Scientist: The target is steroid delta-isomerase from Saccharopolyspora terrae: MLDYAAPQHFPRASAPMNDVMERYIANINDPDPEFAATAFADSYTGEDPVGTGLLELTRQGSMFDLDLFDVPFTPKKAELIAPVRTTFANSAAMAFTFWAEVDGREITIDIIDVMTFDADGKIVHIDAHWGVNTIRLVD

The starting binder is this nanobody, numbered sequentially: EVQLVESGGGLVQAGGSLRLSCAASGSISSVNLVGWYRQAPGKQRVVVASISSGGTIKYSNSVKGRFTISRDNAKNTVYLQMNSLKPEDTAVYYCWLLAWFPVEYWGQGTQVTVSS

This is the structural model for those sequences.
Amino acid sequence: MLDYAAPQHFPRASAPMNDVMERYIANINDPDPEFAATAFADSYTGEDPVGTGLLELTRQGSMFDLDLFDVPFTPKKAELIAPVRTTFANSAAMAFTFWAEVDGREITIDIIDVMTFDADGKIVHIDAHWGVNTIRLVD
Amino acid sequence: EVQLVESGGGLVQAGGSLRLSCAASGSISSVNLVGWYRQAPGKQRVVVASISSGGTIKYSNSVKGRFTISRDNAKNTVYLQMNSLKPEDTAVYYCWLLAWFPVEYWGQGTQVTVSS
């Protein structure tokens, strides 16, 4: 009988990834000044949404202007739609709803983030999956 | 490039007040957090106060009721009103900003010295 579900056959790194991704959502709801230092590698990349170009970032400010982060929306909150999905590798994913305000009107965006982690359990890459079909006005 | 410039530090008697200002060279209206850290001699830099893009304000327990953080988005400026100052408030105070995809930006610091 094959026992490919036995714990010794699978990586045991899933708990740090799950915790970091839950903290990512918690940080949107209740920002923590220590979040960046405890959750992110010194250098990391992202694409948000996927298809708009790779961002290369450092945890300490770079020559990259704040204007990259001066977006037309104001974040309000986020909620997981389902539990975080970890993998047998250095990657995890989550689905969540993101609430924001644009020009005095509230919107939601349903997002799937896929994150890649380093050996220390720090985020090194984020792909944010969302587009026009997941954006809704809140009435 | 982002610059954060603190002003308003100085020497003050215990029980006195100071108001710190931090002028940002770029927009602060939509960043994740803005706030103040301090570093006392021989100590680690610790958070004093923060204000989120949504307006949520937090203070460390050591300054609650004595310090007030505020911001003026039109002027890209963050303030820290410090009342009832104590000698243990003596530190270098740093303006600090956390952008989304959390990227941190730090000011050069301004010295606050509270004499007994």

Colleague: Every structure and binding outcome here comes from computation rather than measurement.

Scientist: Does the nanobody's L98I, F101L variant hold on to the target more tightly?

Colleague: Seemingly not; its predicted grip stays similar, so the start remains the incumbent. In CDR3, leucine keeps F101's backbone hydrogen bond to target Y44 but reduces its broad packing to target L57 alone. Binder L97 loses target L66, while I98 gains target P33, perhaps compensating.

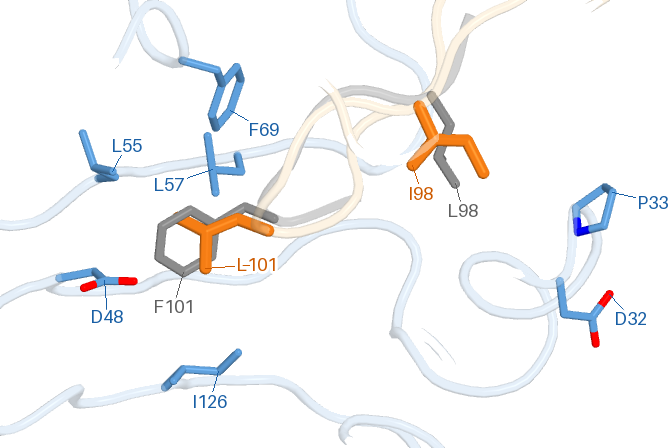
F101L and L98I, old side chains gray and new ones orange, with target residues including P33, L57 and F69 in blue. Dashes in these pictures mark polar contacts in a single prediction; a bond that most other predictions lack is treated as absent in the text.

Scientist: Consider N32L, G54V and P102Q. Do they raise, lower, or preserve binding?

Colleague: They raise predicted binding, and all three carry forward. In CDR1 and CDR2, previously little-used positions now engage: L32 rests on target P75, and V54 on target K76. In CDR3, Q102 adds target F35 to A36 and F40 but loses proline's backbone hydrogen bond to target Y44. Added packing plausibly helps, though no mutation can be credited alone.

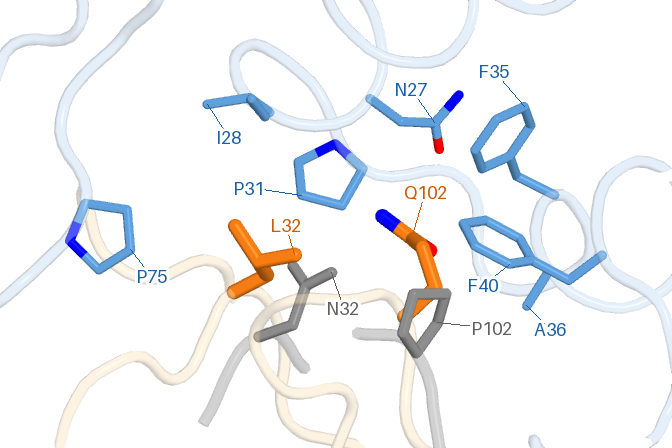
P102Q and N32L beside target F35, A36, F40 and P75.

Scientist: In which direction do I28A, S53T and V54E push binding?

Colleague: Downward, by prediction, so they are dropped. In CDR2, E54 forms a salt bridge with target K76, but T53 trades serine's hydrogen bond to the target's P75 backbone for contact with T74. Binder position 28 makes no steady contact either way. A new charge pair does not guarantee a net gain.

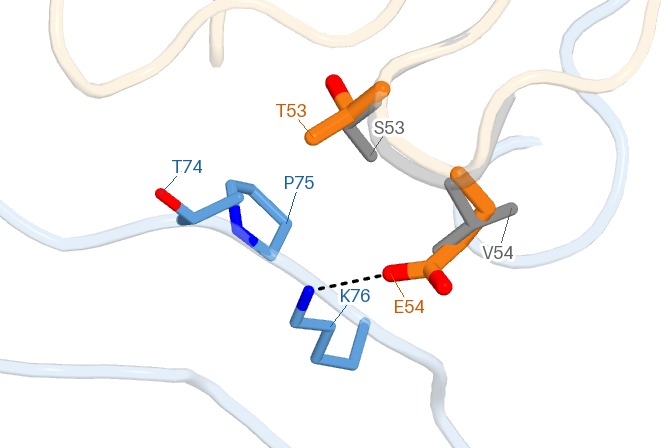
V54E and S53T near target T74, P75 and K76.

Scientist: Is binding preserved in the S30L variant?

Colleague: Yes, essentially preserved in the model, and the incumbent stays. This CDR1 serine touches target F73, while leucine also reaches P75 and F98. The contacts don't explain why that extra nonpolar packing brings no gain.

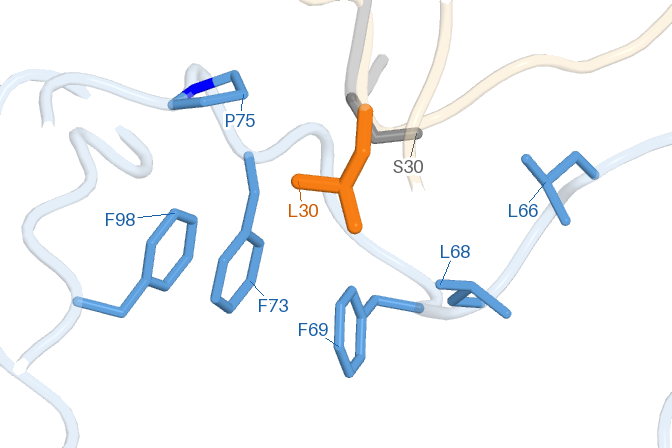
S30L with target F73, P75 and F98.

Scientist: Does Y105R strengthen or weaken the complex?

Colleague: It is predicted to do neither, and isn't kept. The CDR3 tyrosine lies against target G61 and L66, whereas arginine hydrogen-bonds to the backbone of target Q60. Binder E104 also loses its backbone bond to target G61, so the new bond may offset the losses.

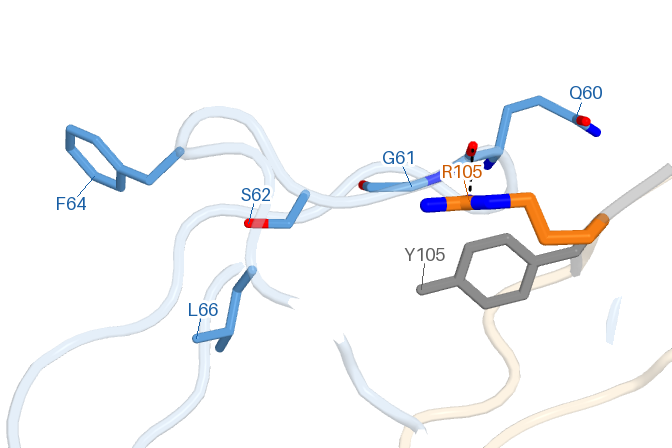
Y105R alongside target Q60, G61 and L66.

Scientist: Does the V31G, K58L, Q102I variant hold on more tightly?

Colleague: Seemingly not; its predicted grip loosens sharply, with no reliable placement on the target. Leucine cannot make CDR2 K58's salt bridge to target D30, glycine may loosen CDR1, and branched isoleucine may fit poorly by target F35, A36 and F40. These possibilities can't be separated, and the incumbent stands.

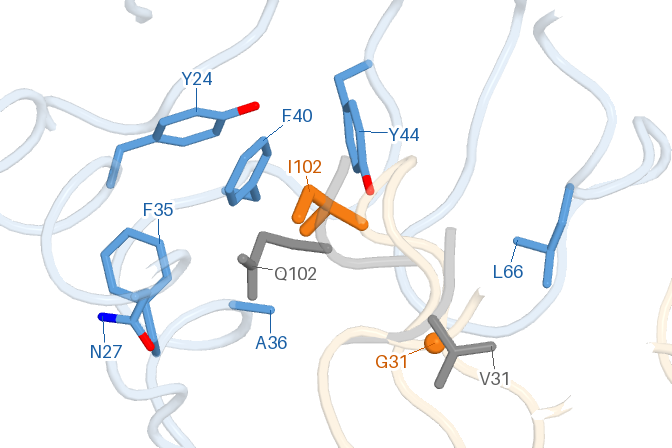
Q102I and V31G laid onto the earlier design's pose, near target F35, A36, F40 and L66.

Scientist: Consider S29T, L32D and L33I, all in CDR1. Do they raise, lower, or preserve binding?

Colleague: They lower modelled binding and are discarded. D32 only grazes target P75, where leucine sat snugly, and I33 keeps target P31 but loses P33. T29 has no steady contact, and binder W100 shifts from target P75 and F98 to D48 and V71. A charge may suit this nonpolar patch poorly.

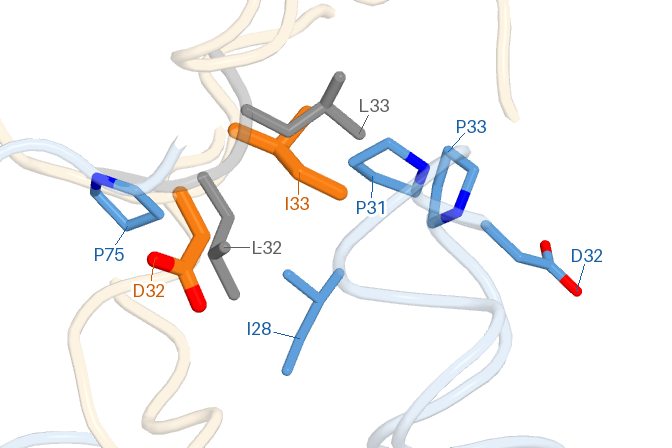
L33I and L32D with target P31, P33 and P75.

Scientist: In which direction does L33K push binding?

Colleague: Steeply downward in the prediction, which no longer settles on a trustworthy complex. Binder L33 covers target P31 and P33, and those proline rings probably offer lysine's charge little compensation for shedding water. Leucine stays.

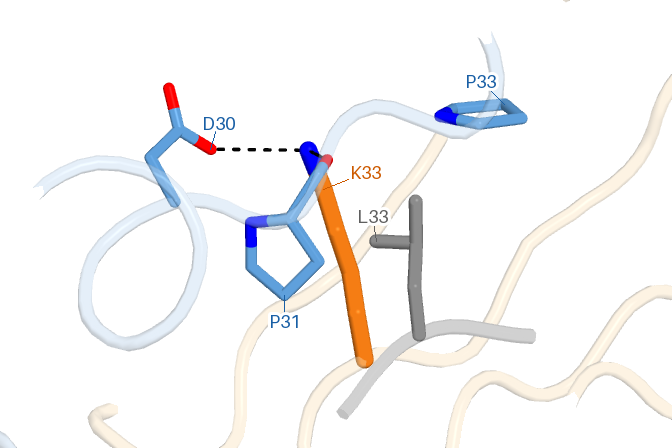
L33K near target D30, P31 and P33.

Scientist: Is binding preserved in the V31L, Y105F variant?

Colleague: Preserved and improved, as computed, making this the incumbent. Without the hydroxyl, F105 keeps target G61 and L66 and adds F69, which suggests a better nonpolar fit. CDR1's L31 still only brushes the target, but binder S29 gains a backbone hydrogen bond to target T74, so either mutation could contribute.

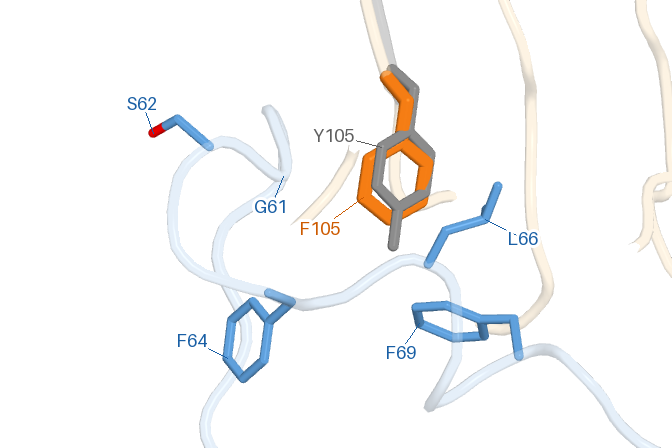
Y105F beside target G61, L66 and F69.

Scientist: Do F101P and V103K strengthen or weaken the complex?

Colleague: They greatly weaken the predicted complex and are dropped. Proline, which has no backbone NH, loses F101's hydrogen bond to target Y44 and its packing with target D48, L55, L57 and I126, touching Y24 and Y44 instead. K103 swaps valine's contacts with target L57 and F69 for a hydrogen bond to the T58 backbone. Together they probably undo much of CDR3's nonpolar anchoring.

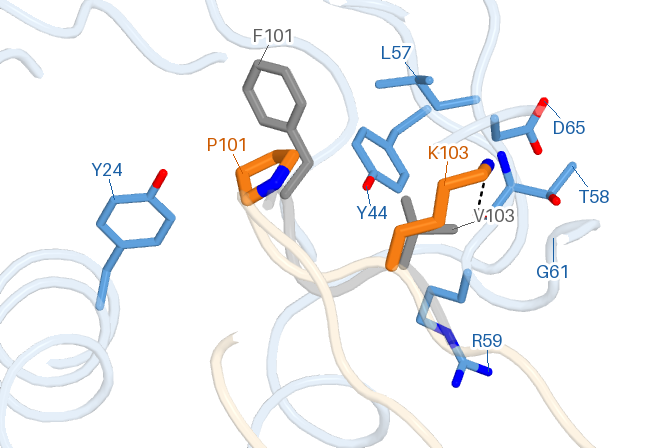
V103K and F101P among target Y24, Y44, L57 and T58.

Scientist: Does the S27R, A99K, V103A variant hold on more tightly?

Colleague: Seemingly not; its computed grip loosens greatly, so none is kept. CDR1's R27 gains a salt bridge to target D70, and CDR3's K99 a hydrogen bond to the target's F69 backbone. But A103 no longer reaches target L57 or F69, binder F105 loses F69 too, and binder E104 loses its salt bridge to target R59. Those losses may outweigh the polar gains.

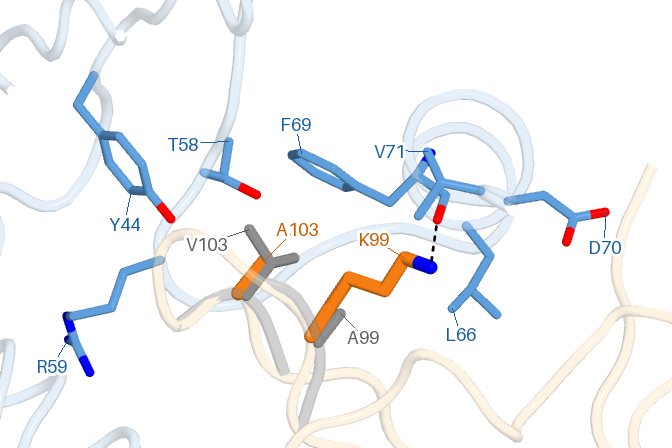
V103A and A99K near target Y44, R59 and F69.

Scientist: Consider S30Y, L33G and F101I. Do they raise, lower, or preserve binding?

Colleague: They lower expected binding drastically, leaving the incumbent in place. Y30 gains packing with target L66, F69 and F73, but G33 scarcely reaches target P31. I101 only skims phenylalanine's pocket and loses the backbone bond to target Y44. Extra bulk in one place apparently cannot repay those losses.

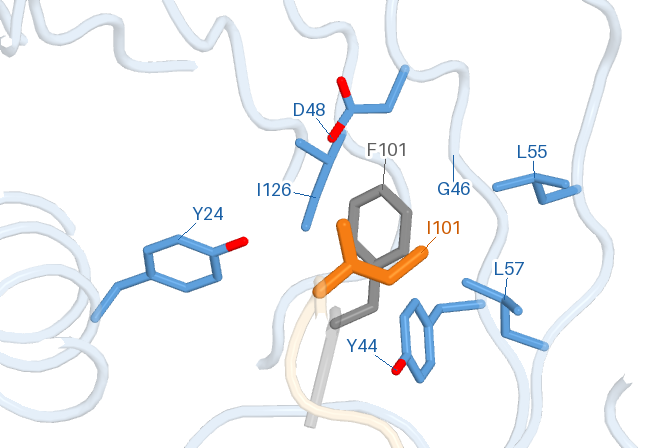
F101I amid target Y44, D48, L55, L57 and I126.

Scientist: In which direction do I57L and L98Q push binding?

Colleague: Nowhere; predicted binding stays put, as does the incumbent. CDR2 position 57 has no steady contact before or after, and Q98, like leucine, touches the target only lightly. Framework residues Y37 and V47 pick up contacts around target P33 without evident benefit.

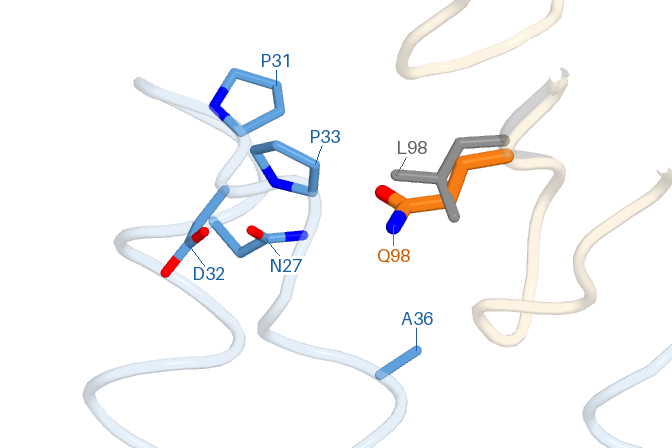
L98Q near target N27, D32, P33 and A36.

Scientist: Is binding preserved in the L32M, F105W variant?

Colleague: No, it's much reduced in the model, and both are dropped. M32 moves from target P75 to I28. W105 hydrogen-bonds to the target's G61 backbone but gives up packing with L66 and F69. Binder S30, A99 and W100 also lose contacts with target F69, so the larger ring may disturb that whole patch.

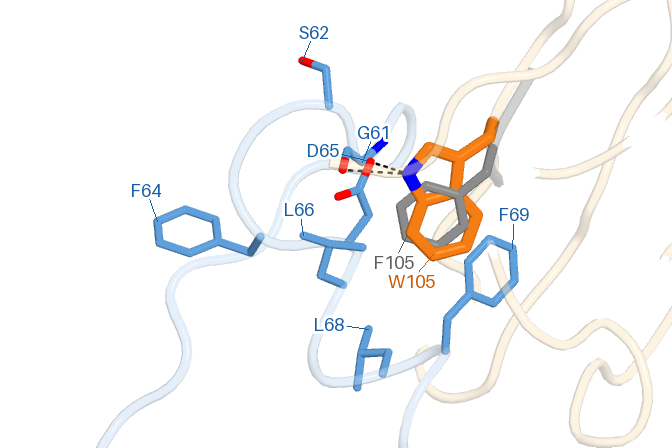
F105W with target G61, L66 and F69.

Scientist: Does L98Q alone strengthen or weaken the complex?

Colleague: Neither, by prediction, so leucine stays. Glutamine replaces a glancing contact with target P31 by a hydrogen bond to target N27. That bond may merely repay the cost of taking the amide out of water.

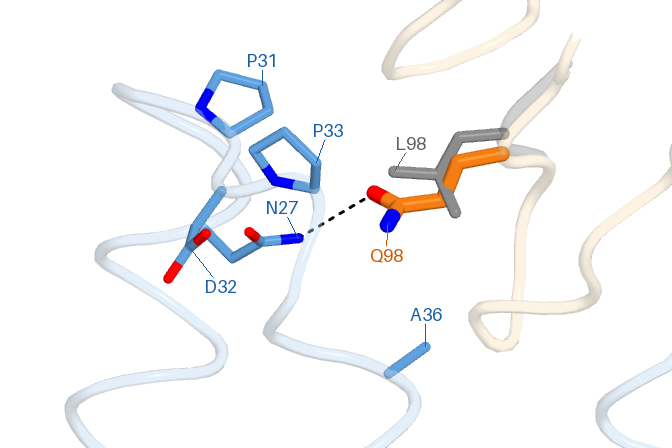
L98Q beside target N27, P31 and P33.

Scientist: Does the G26I variant hold on more tightly?

Colleague: Seemingly yes; predicted binding improves, and it becomes the incumbent. This CDR1 glycine has no steady contact, whereas isoleucine lies against target L66 and D70. Neighbouring binder S27 also gains a backbone hydrogen bond to target D70. The side chain probably extends the interface into unused space.

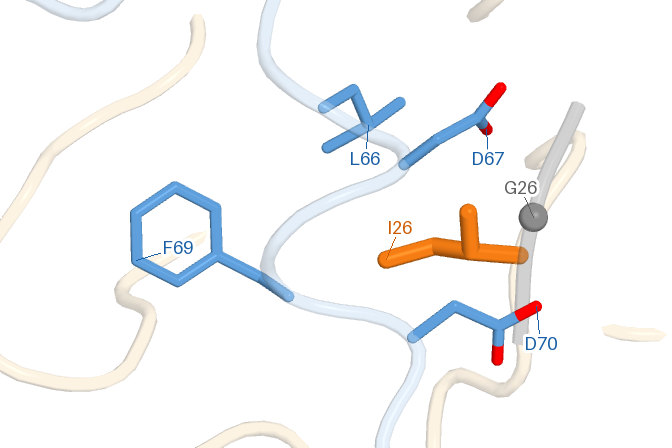
G26I alongside target L66, D67, F69 and D70.

Scientist: Which design comes out best from these rounds?

Colleague: The one carrying G26I, V31L, N32L, G54V, P102Q and Y105F. It has a confidently modelled interface and is predicted to bind far better than the start: EVQLVESGGGLVQAGGSLRLSCAASISISSLLLVGWYRQAPGKQRVVVASISSVGTIKYSNSVKGRFTISRDNAKNTVYLQMNSLKPEDTAVYYCWLLAWFQVEFWGQGTQVTVSS

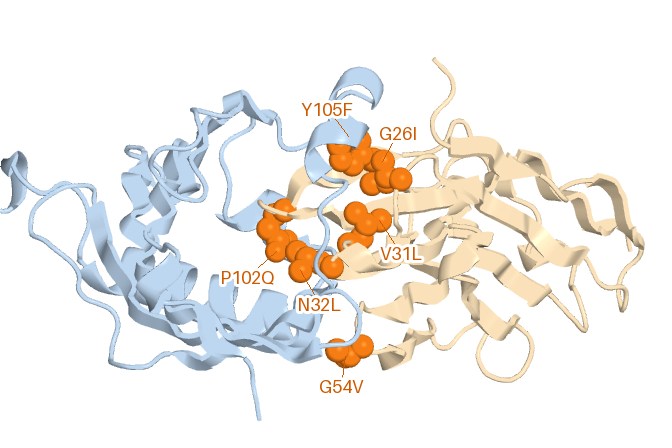
The whole final complex, target pale blue and binder pale orange, with side chains that differ from the start as orange spheres.

Scientist: What does this target want from a binder?

Colleague: The predictions favor well-fitted nonpolar side chains, supported by backbone hydrogen bonds. In CDR3, that means F101 by target Y44 and L57, V103 on target L57 and F69, and the rings of W100 and F105 around target F69. Leucine at binder 101 is tolerated alongside L98I, arginine is tolerated at 105, and 98 is permissive.

In CDR1 they favor I26 against target L66 and D70, and L33 over target P31 and P33, each backed by a single mutation. Binder L31, L32, V54, Q102 and F105 are favored as parts of combinations.

They argue against lysine at binder 33 and, less certainly because the mutations come in groups, against proline or isoleucine at 101, lysine or alanine at 103, aspartate at 32 and tryptophan at 105. They also disfavor buying a new salt bridge at the cost of established packing or backbone bonds.